# Reading a three-helix binder against a MoaD/ThiS family protein

Target, a MoaD/ThiS family protein from a Rhodanobacteraceae bacterium: MATLTLPQGMRAVTGGASIRLPAGKPLADALRSLGETHPVLDPLLMPGGGLAAGLYLFINRVPMAWSVAASRPLAETDDVVVVQPLSGG
Starting binder, a 79-residue minibinder: MSRIERLMKKLRERSDEFARGIEEGKLTPEEAEEFGEQQESDLELVRRLIREEIEDEEVKNILQAYVDEIERDLKRVLN

The predicted pose of the binder on its target:
Amino acid sequence: MATLTLPQGMRAVTGGASIRLPAGKPLADALRSLGETHPVLDPLLMPGGGLAAGLYLFINRVPMAWSVAASRPLAETDDVVVVQPLSGG
Amino acid sequence: MSRIERLMKKLRERSDEFARGIEEGKLTPEEAEEFGEQQESDLELVRRLIREEIEDEEVKNILQAYVDEIERDLKRVLN
């Protein structure tokens, strides 16, 4: 299973910093599936079907644009981190 | 150069470095979080200085809008 690390401000919603993601499917589909178990995450991460403004993806510690990352199949060892530099007011 | 102007320049320069780090794949998640902390601190400081040191309301509004633009750019870039 791949690992998703959430921004600090979302961790209270899920009760933890990290969530397991199913491997073998595109990142966008894996993130969509989180809405089945954590419905609140969908509008926080993907409010219009794409990554929310102000969020930045890192896959295996390297930044990756959503336009490339969304269709990227997840590997079992992938480390996906979402960072929100400005938490907003 | 006033303190407000120096802070605005620093905010812009740091945002440009962040954008380059993202594009070039040379930024780590930890560096992105540190950037965020630094920018939030300096954004709050410059907004406070504008409120306290600028008496002309029209000038104050223009400067605050420019600060808002700097903040908004981070929500657009490389999303």

## The site

Look first at the target. Strand residues Y56, F58, V81 and V83 offer a largely greasy surface. Around it lie loop residues: G54 on one side, R61 and P63 on another, and the stretch from P85 to G88. R61 brings a positive charge, and S87 brings polar groups.

The starting binder covers this with three helices. F18 and I22 on helix 1 pack against Y56. Helix 2 runs from P29, over F58 and R61, to E40 and L43 near S87 and L86. The end of helix 3 lies along G54, Y56 and L86.

Every structure and every verdict on binding here comes out of a computer model; none was measured at the bench.

## Helix 2, from R61 to S87

Q: Take E30D + N79K. The binder's E30, on helix 2, forms a salt bridge with the target's R61. N79, at the chain's end, only grazes residues around G54. Does this variant bind more tightly or more loosely than the starting design?

A: More loosely, the model predicts. It gives no dependable placement for either new side chain. Aspartate keeps the negative charge but is shorter, so it may reach R61 less well. The two mutations came together, so the blame can't be divided.

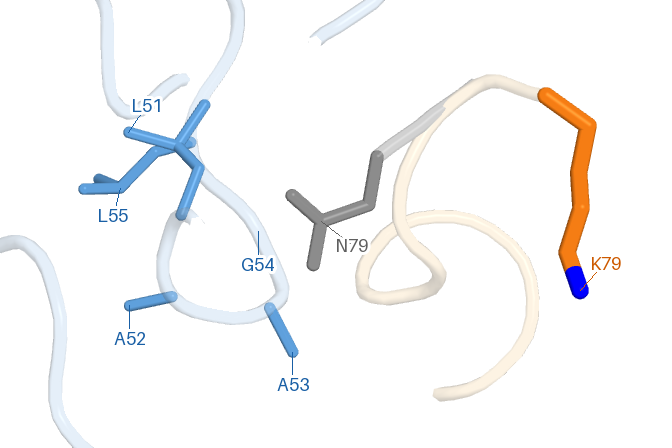
N79K in close-up, with the old side chain in gray, the new one in orange and the target's L51, A52, A53, G54 and L55 in blue. Dashes in these pictures mark polar contacts in a single prediction; the discussion ignores those that don't recur across predictions.

Q: Consider E33R + E40D + E71A, again on the starting design. E33, on helix 2, packs against the target's V83. E40, further along, packs on L86 and hydrogen-bonds to both the backbone and the side chain of S87. E71, on helix 3, lightly brushes L86. Does the variant raise, lower or preserve binding?

A: It lowers it, and by a large margin in the prediction. The new contacts can't be read with any confidence. One plausible factor is that D40 is an acid with a shorter reach towards S87, but three mutations changed at once.

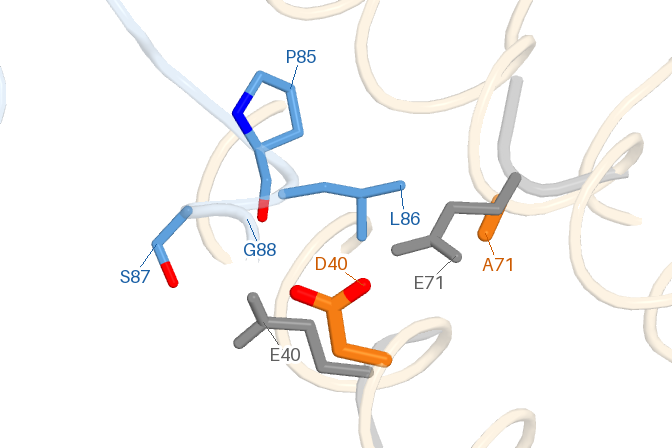
E40D and E71A in close-up, near the target's P85, L86, S87 and G88.

Q: Now E40K + K75L. E40 still has its hydrogen bonds to S87 and its packing on L86. K75, on helix 3, packs on the target's G54 and pairs with it backbone to backbone. Should we worry that this variant harms binding?

A: Yes; predicted binding is far worse than the starting design's. The model offers no clear pose for K40 or L75. Lysine reverses the charge at position 40, which probably unsettles the bonds to S87. What L75 contributes can't be separated out.

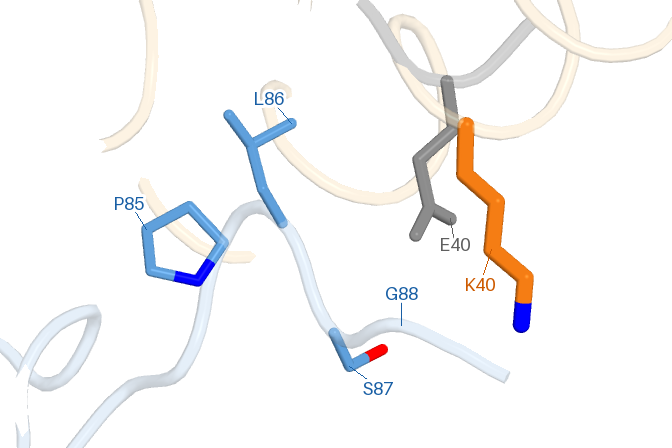
E40K in close-up, near the target's P85, L86, S87 and G88.

Q: What about G21F + E40R? G21, on helix 1, sits lightly against the target's P63, and E40 is the same S87-bonding residue as before. Is this variant a tighter or a looser binder than the best design so far, which is still the start?

A: Looser, by prediction, though the drop is plain rather than large. Neither new side chain is placed reliably. Arginine also swaps a negative charge for a positive one beside S87, and phenylalanine puts bulk where glycine had none. Either could matter.

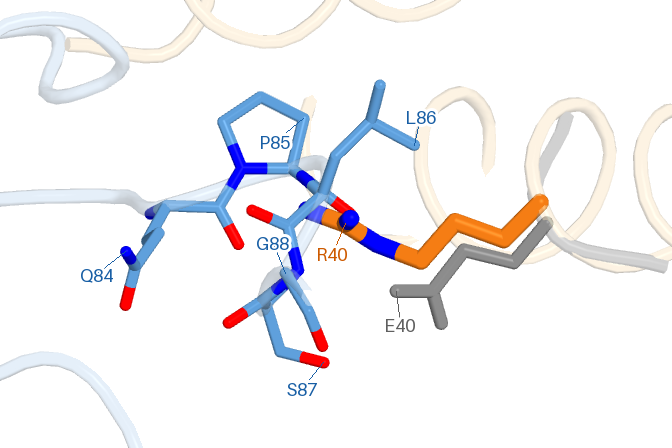
E40R in close-up, near the target's Q84, P85, L86, S87 and G88.

## The end of helix 3, beside Y56 and L86

Q: Consider L74F + R76S. L74, on helix 3, packs on the target's L86, while its backbone hydrogen-bonds to Y56. R76, in the loop that follows, has no steady contact with the target. Is binding raised, lowered or preserved?

A: Raised, according to the model, so this variant becomes the best design so far. F74 keeps the backbone bond and now packs on P85 as well as L86. Nearby, K75 gains a backbone bond to Y56 and packing on L86; P29 adds V81, while F35 lets go of P85. The larger aromatic ring likely covers more of the greasy surface, though S76 changed too and its share is unknown.

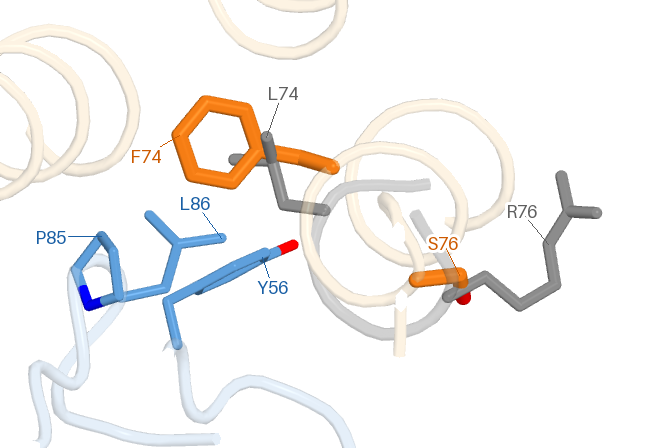
L74F and R76S in close-up, near the target's Y56, P85 and L86.

## Helices 1 and 2, over Y56, F58 and R61

Q: On that new best we try F18D + P29S + E30Q. F18, on helix 1, packs on the target's Y56 and P85. P29, at the start of helix 2, packs on F58, R61 and V81. E30 holds its salt bridge with R61. Is there cause for concern?

A: There is: the model expects much weaker binding, and it can't settle where the new side chains go. The chemistry gives several suspects. D18 puts a charge where a ring met greasy residues, S29 is small and polar, and Q30 has no charge to pair with R61. The variant doesn't tell us which counts most.

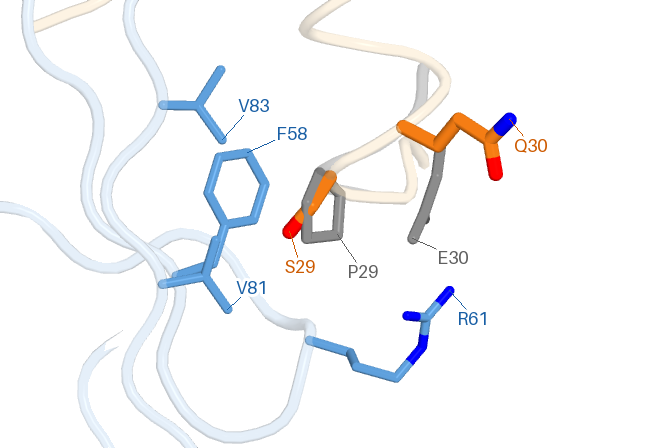
P29S and E30Q in close-up, near the target's F58, R61, V81 and V83.

Q: Next, E30Q + E33D + K75M. E30 pairs with the target's R61 and E33 packs on V83. K75 packs on G54, L86 and G89, and its backbone bonds to G54 and Y56. Would you call this variant tighter or looser than the best design so far?

A: Much looser, as predicted. No trustworthy contacts emerge for the three new residues. Glutamine again gives up the charge that faced R61, which may be part of the cost; the shares of D33 and M75 stay hidden.

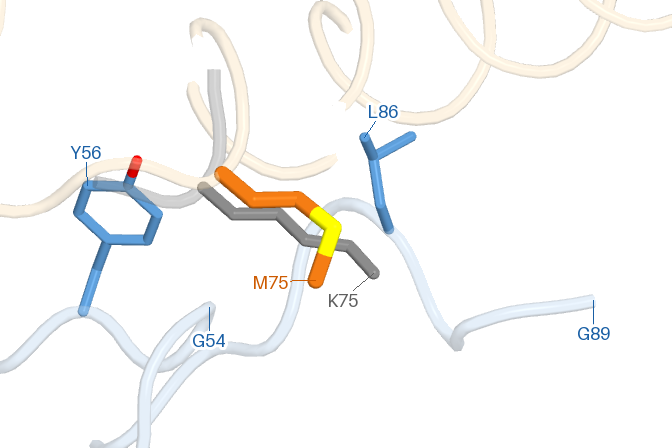
K75M in close-up, near the target's G54, Y56, L86 and G89.

Q: Consider F18L + T28S + G36A, three conservative-looking mutations. F18 packs on the target's Y56 and P85. T28, in the loop before helix 2, skims F58 and R61. G36, within helix 2, lies lightly against P85 and L86. Does binding go up, go down or hold?

A: It goes down, and steeply, in the model's view. The pose is too uncertain to show new contacts. L18 is still greasy but has no aromatic ring, so it may cover Y56 and P85 less fully. G36A could equally be at fault, since it adds bulk at a close approach.

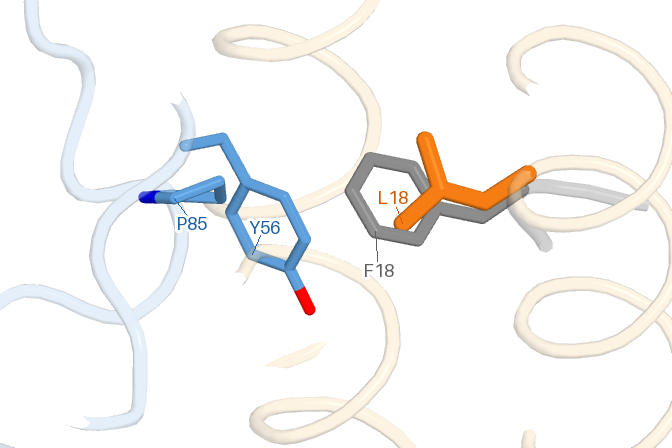
F18L in close-up, near the target's Y56 and P85.

## Around F58, L86 and S87

Q: Here is A32Y + E71R + K75Y. A32, on helix 2, packs its small side chain on the target's F58. E71 brushes L86, and K75 spans G54, L86 and G89, with backbone bonds to G54 and Y56. Might this variant spoil binding?

A: It might indeed: a large loss is predicted against the best design so far. None of the new side chains has a position we can rely on. Tyrosine is far bulkier than alanine, so crowding against F58 is a fair guess, but not an isolated cause.

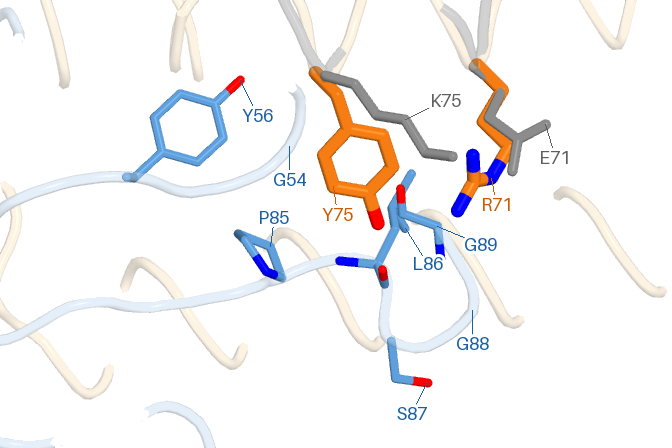
K75Y and E71R in close-up, near the target's G54, Y56, P85, L86, S87, G88 and G89.

Q: Now E40L + N79D. E40 hydrogen-bonds to the backbone and side chain of the target's S87. N79, at the chain's end, bonds to the backbone of A52. Will the variant hold the target more tightly or more loosely?

A: Far more loosely, the prediction says, with no clear view of the replacements. Leucine's side chain can't form hydrogen bonds, so the link to S87 has to go. D79 may add to the damage.

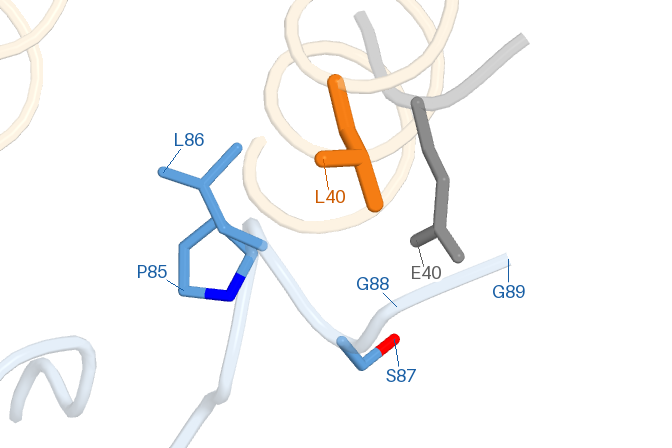
E40L in close-up, near the target's P85, L86, S87, G88 and G89.

Q: Consider E33D + G36S + E71R. E33 packs on the target's V83, G36 sits close to P85 and L86, and E71 just reaches L86. Is binding raised, lowered or preserved?

A: Lowered, and strongly, by the model's reckoning. The new contacts remain unresolved. D33 is shorter and may cover V83 less well, while S36 adds a side chain at a tight spot. The variant can't choose between these, nor clear R71.

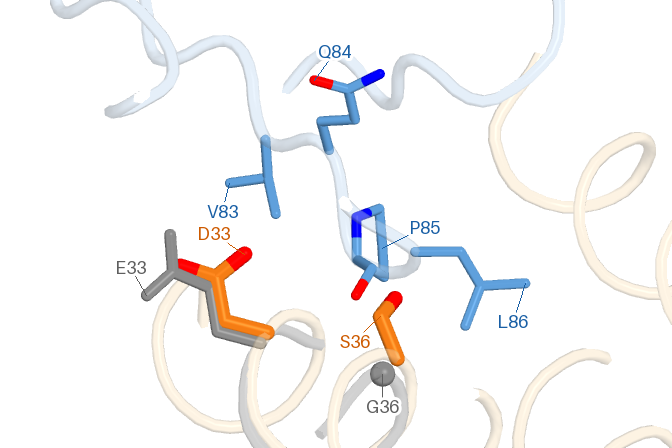
G36S and E33D in close-up, near the target's V83, Q84, P85 and L86.

## Helix 3 and its closing loop

Q: F74L + V77I alters two neighbours of the target's Y56. F74 packs on P85 and L86, with a backbone bond to Y56. V77, in the closing loop, packs on Y56 and bonds to it through its backbone. Should this variant trouble us?

A: It should; computed binding falls far below the best design so far. This time the contacts can be read. L74 keeps only L86, and I77 keeps its backbone bond but loses its packing. F35 regains P85, but I22 loses P63, P29 loses V81 and K75 loses its backbone bond to Y56. Leucine's smaller, non-aromatic side chain probably covers less here, although V77I came with it.

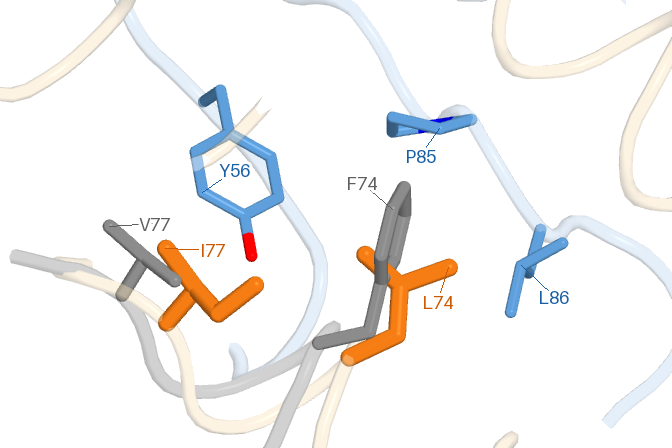
F74L and V77I in close-up, near the target's Y56, P85 and L86.

Q: Take F35Y + A65S + K75N. F35, on helix 2, and A65, on helix 3, have no steady contact with the target. K75 packs on G54, L86 and G89, and its backbone bonds to G54 and Y56. Does this variant bind more tightly or more loosely?

A: More tightly, it is predicted, and it becomes the best design so far. N75 keeps G54, both packing and backbone pairing, but drops its other contacts. S76 gains a backbone bond to Y56. That is hardly a full explanation: N75 touches less than K75 did, and Y35 and S65 still don't touch the target steadily.

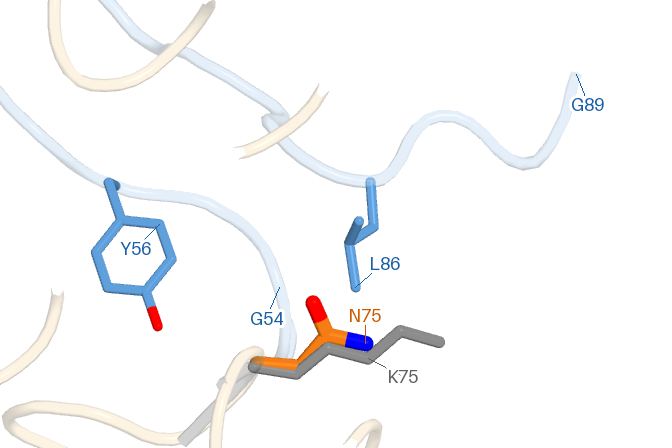
K75N in close-up, near the target's G54, Y56, L86 and G89.

Q: Consider A32H + F74M on this new best. A32 packs on the target's F58. F74 packs on P85 and L86 and bonds to Y56 through its backbone. Does binding rise, fall or stay level?

A: It falls a long way in the prediction. The whole binder takes up a different pose, and neither H32 nor M74 keeps a steady contact. H32 is larger and more polar than alanine, and M74 lacks an aromatic ring; either may help displace the binder.

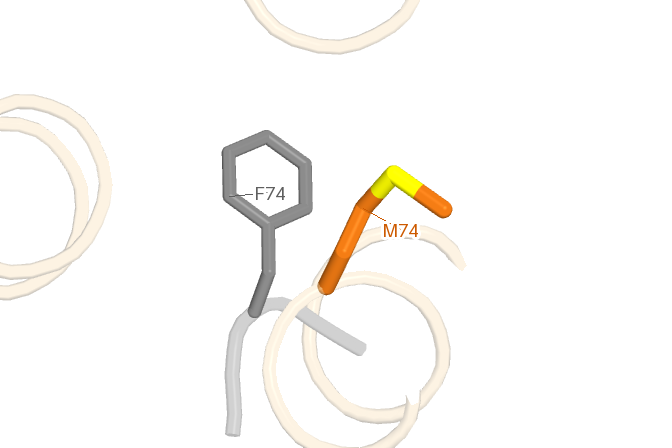
F74M in close-up, with the old binder laid onto the new pose and no target residue near enough to draw.

## Both ends of helix 2, and the turn from helix 1

Q: What of P29E + E40T? P29 packs on the target's F58, R61 and V81 at one end of helix 2. E40, towards the other end, bonds to the backbone of S87. Is binding at risk?

A: Yes, seriously so, if the model is right. It finds no firm placement for E29 or T40. Threonine can form hydrogen bonds but is shorter and uncharged, so it may not replace glutamate at S87. E29 also sets a charge among greasy contacts, and the two effects can't be told apart.

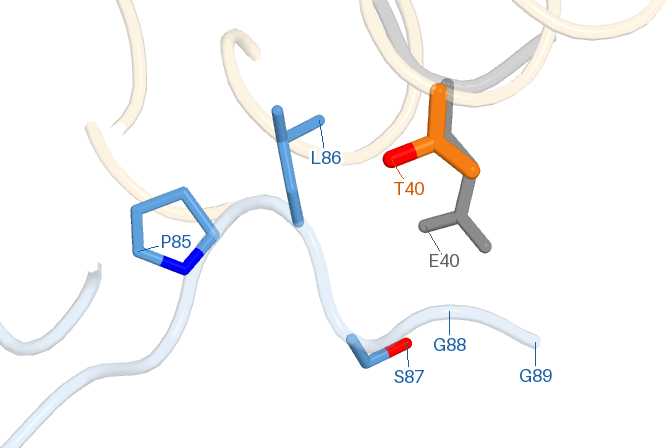
E40T in close-up, near the target's P85, L86, S87, G88 and G89.

Q: I22L + Y66E pairs a contact residue with a distant one. I22, on helix 1, packs on the target's Y56 and P63. Y66, on helix 3, has no steady target contact. Is the variant the tighter or the looser binder?

A: The tighter, by prediction, and it takes over as the best design so far. L22 packs on the same Y56 and P63, and E66 still stays clear of the target. The contacts therefore don't explain the gain, and neither mutation can claim it.

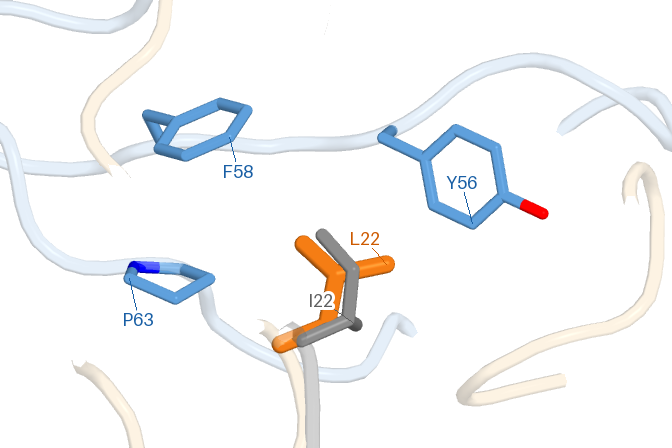
I22L in close-up, near the target's Y56, F58 and P63.

Q: Consider L27V + V77I. L27, in the loop between helices 1 and 2, skims the target's F58, R61 and P63. V77 packs on Y56 and bonds to it through its backbone. Is binding raised, lowered or preserved?

A: Preserved, more or less, in the model, so the best design so far stays as it was. V27 and I77 keep their predecessors' contacts, and only E33's packing on V83 disappears. These are swaps between similar greasy side chains, which probably accounts for the small effect.

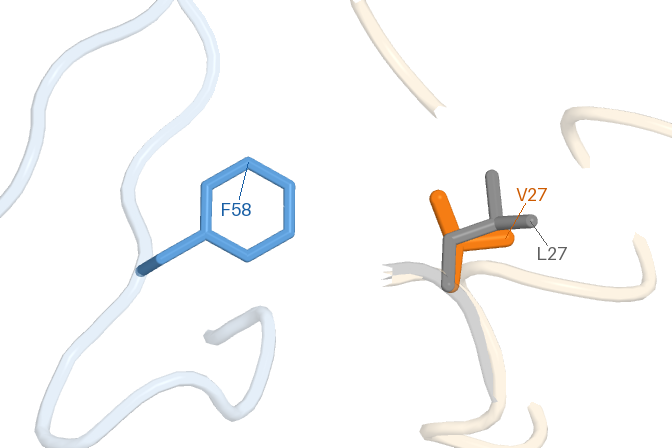
L27V in close-up, near the target's F58.

The overall best is therefore the I22L + Y66E variant, which also carries L74F, R76S, F35Y, A65S and K75N. It is predicted to bind far more tightly than the start.

Final binder: MSRIERLMKKLRERSDEFARGLEEGKLTPEEAEEYGEQQESDLELVRRLIREEIEDEEVKNILQSEVDEIERDFNSVLN

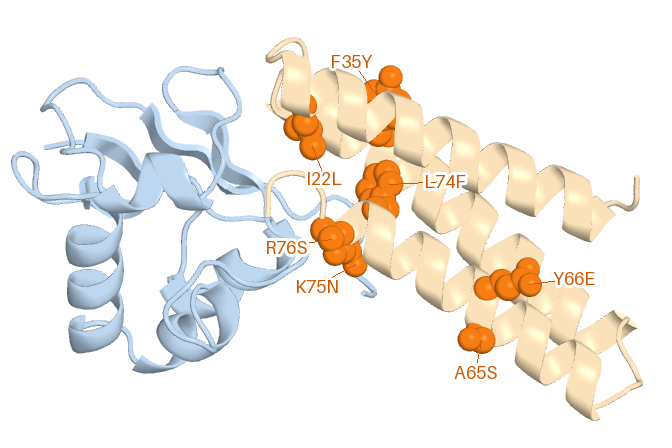
The whole final complex, with the target in pale blue, the binder in pale orange and the side chains that differ from the start as orange spheres.

## What this target wants from a binder

The predictions favor an aromatic side chain at position 74, against P85 and L86. Phenylalanine arrived with a gain, and the variants that put leucine or methionine there lost heavily. V77I was nearly neutral when paired with L27V, which points to F74L as the likelier culprit in the earlier pair, though the background had shifted.

At position 40 they favor glutamate, facing S87. Aspartate, lysine, arginine, leucine and threonine all came with losses, always beside another mutation. E30, opposite R61, looks worth keeping on similar evidence: both aspartate and glutamine appeared only in weaker variants.

For the greasy surface, the models favor F18 over Y56 and P85, P29 over F58, and a small alanine at 32. Position 22 accepts leucine. It seems wise to avoid charge at 18 or 29, bulk at 32, and additions at G36, though no variant tests these alone.

Position 75 is subtler. Asparagine came with a gain, while leucine, methionine and tyrosine came with large losses, so a modest polar residue beside G54 looks the safer choice. And some gains came with mutations that the contacts leave unexplained, so a tidy interface is a guide to predicted binding, not the whole of it.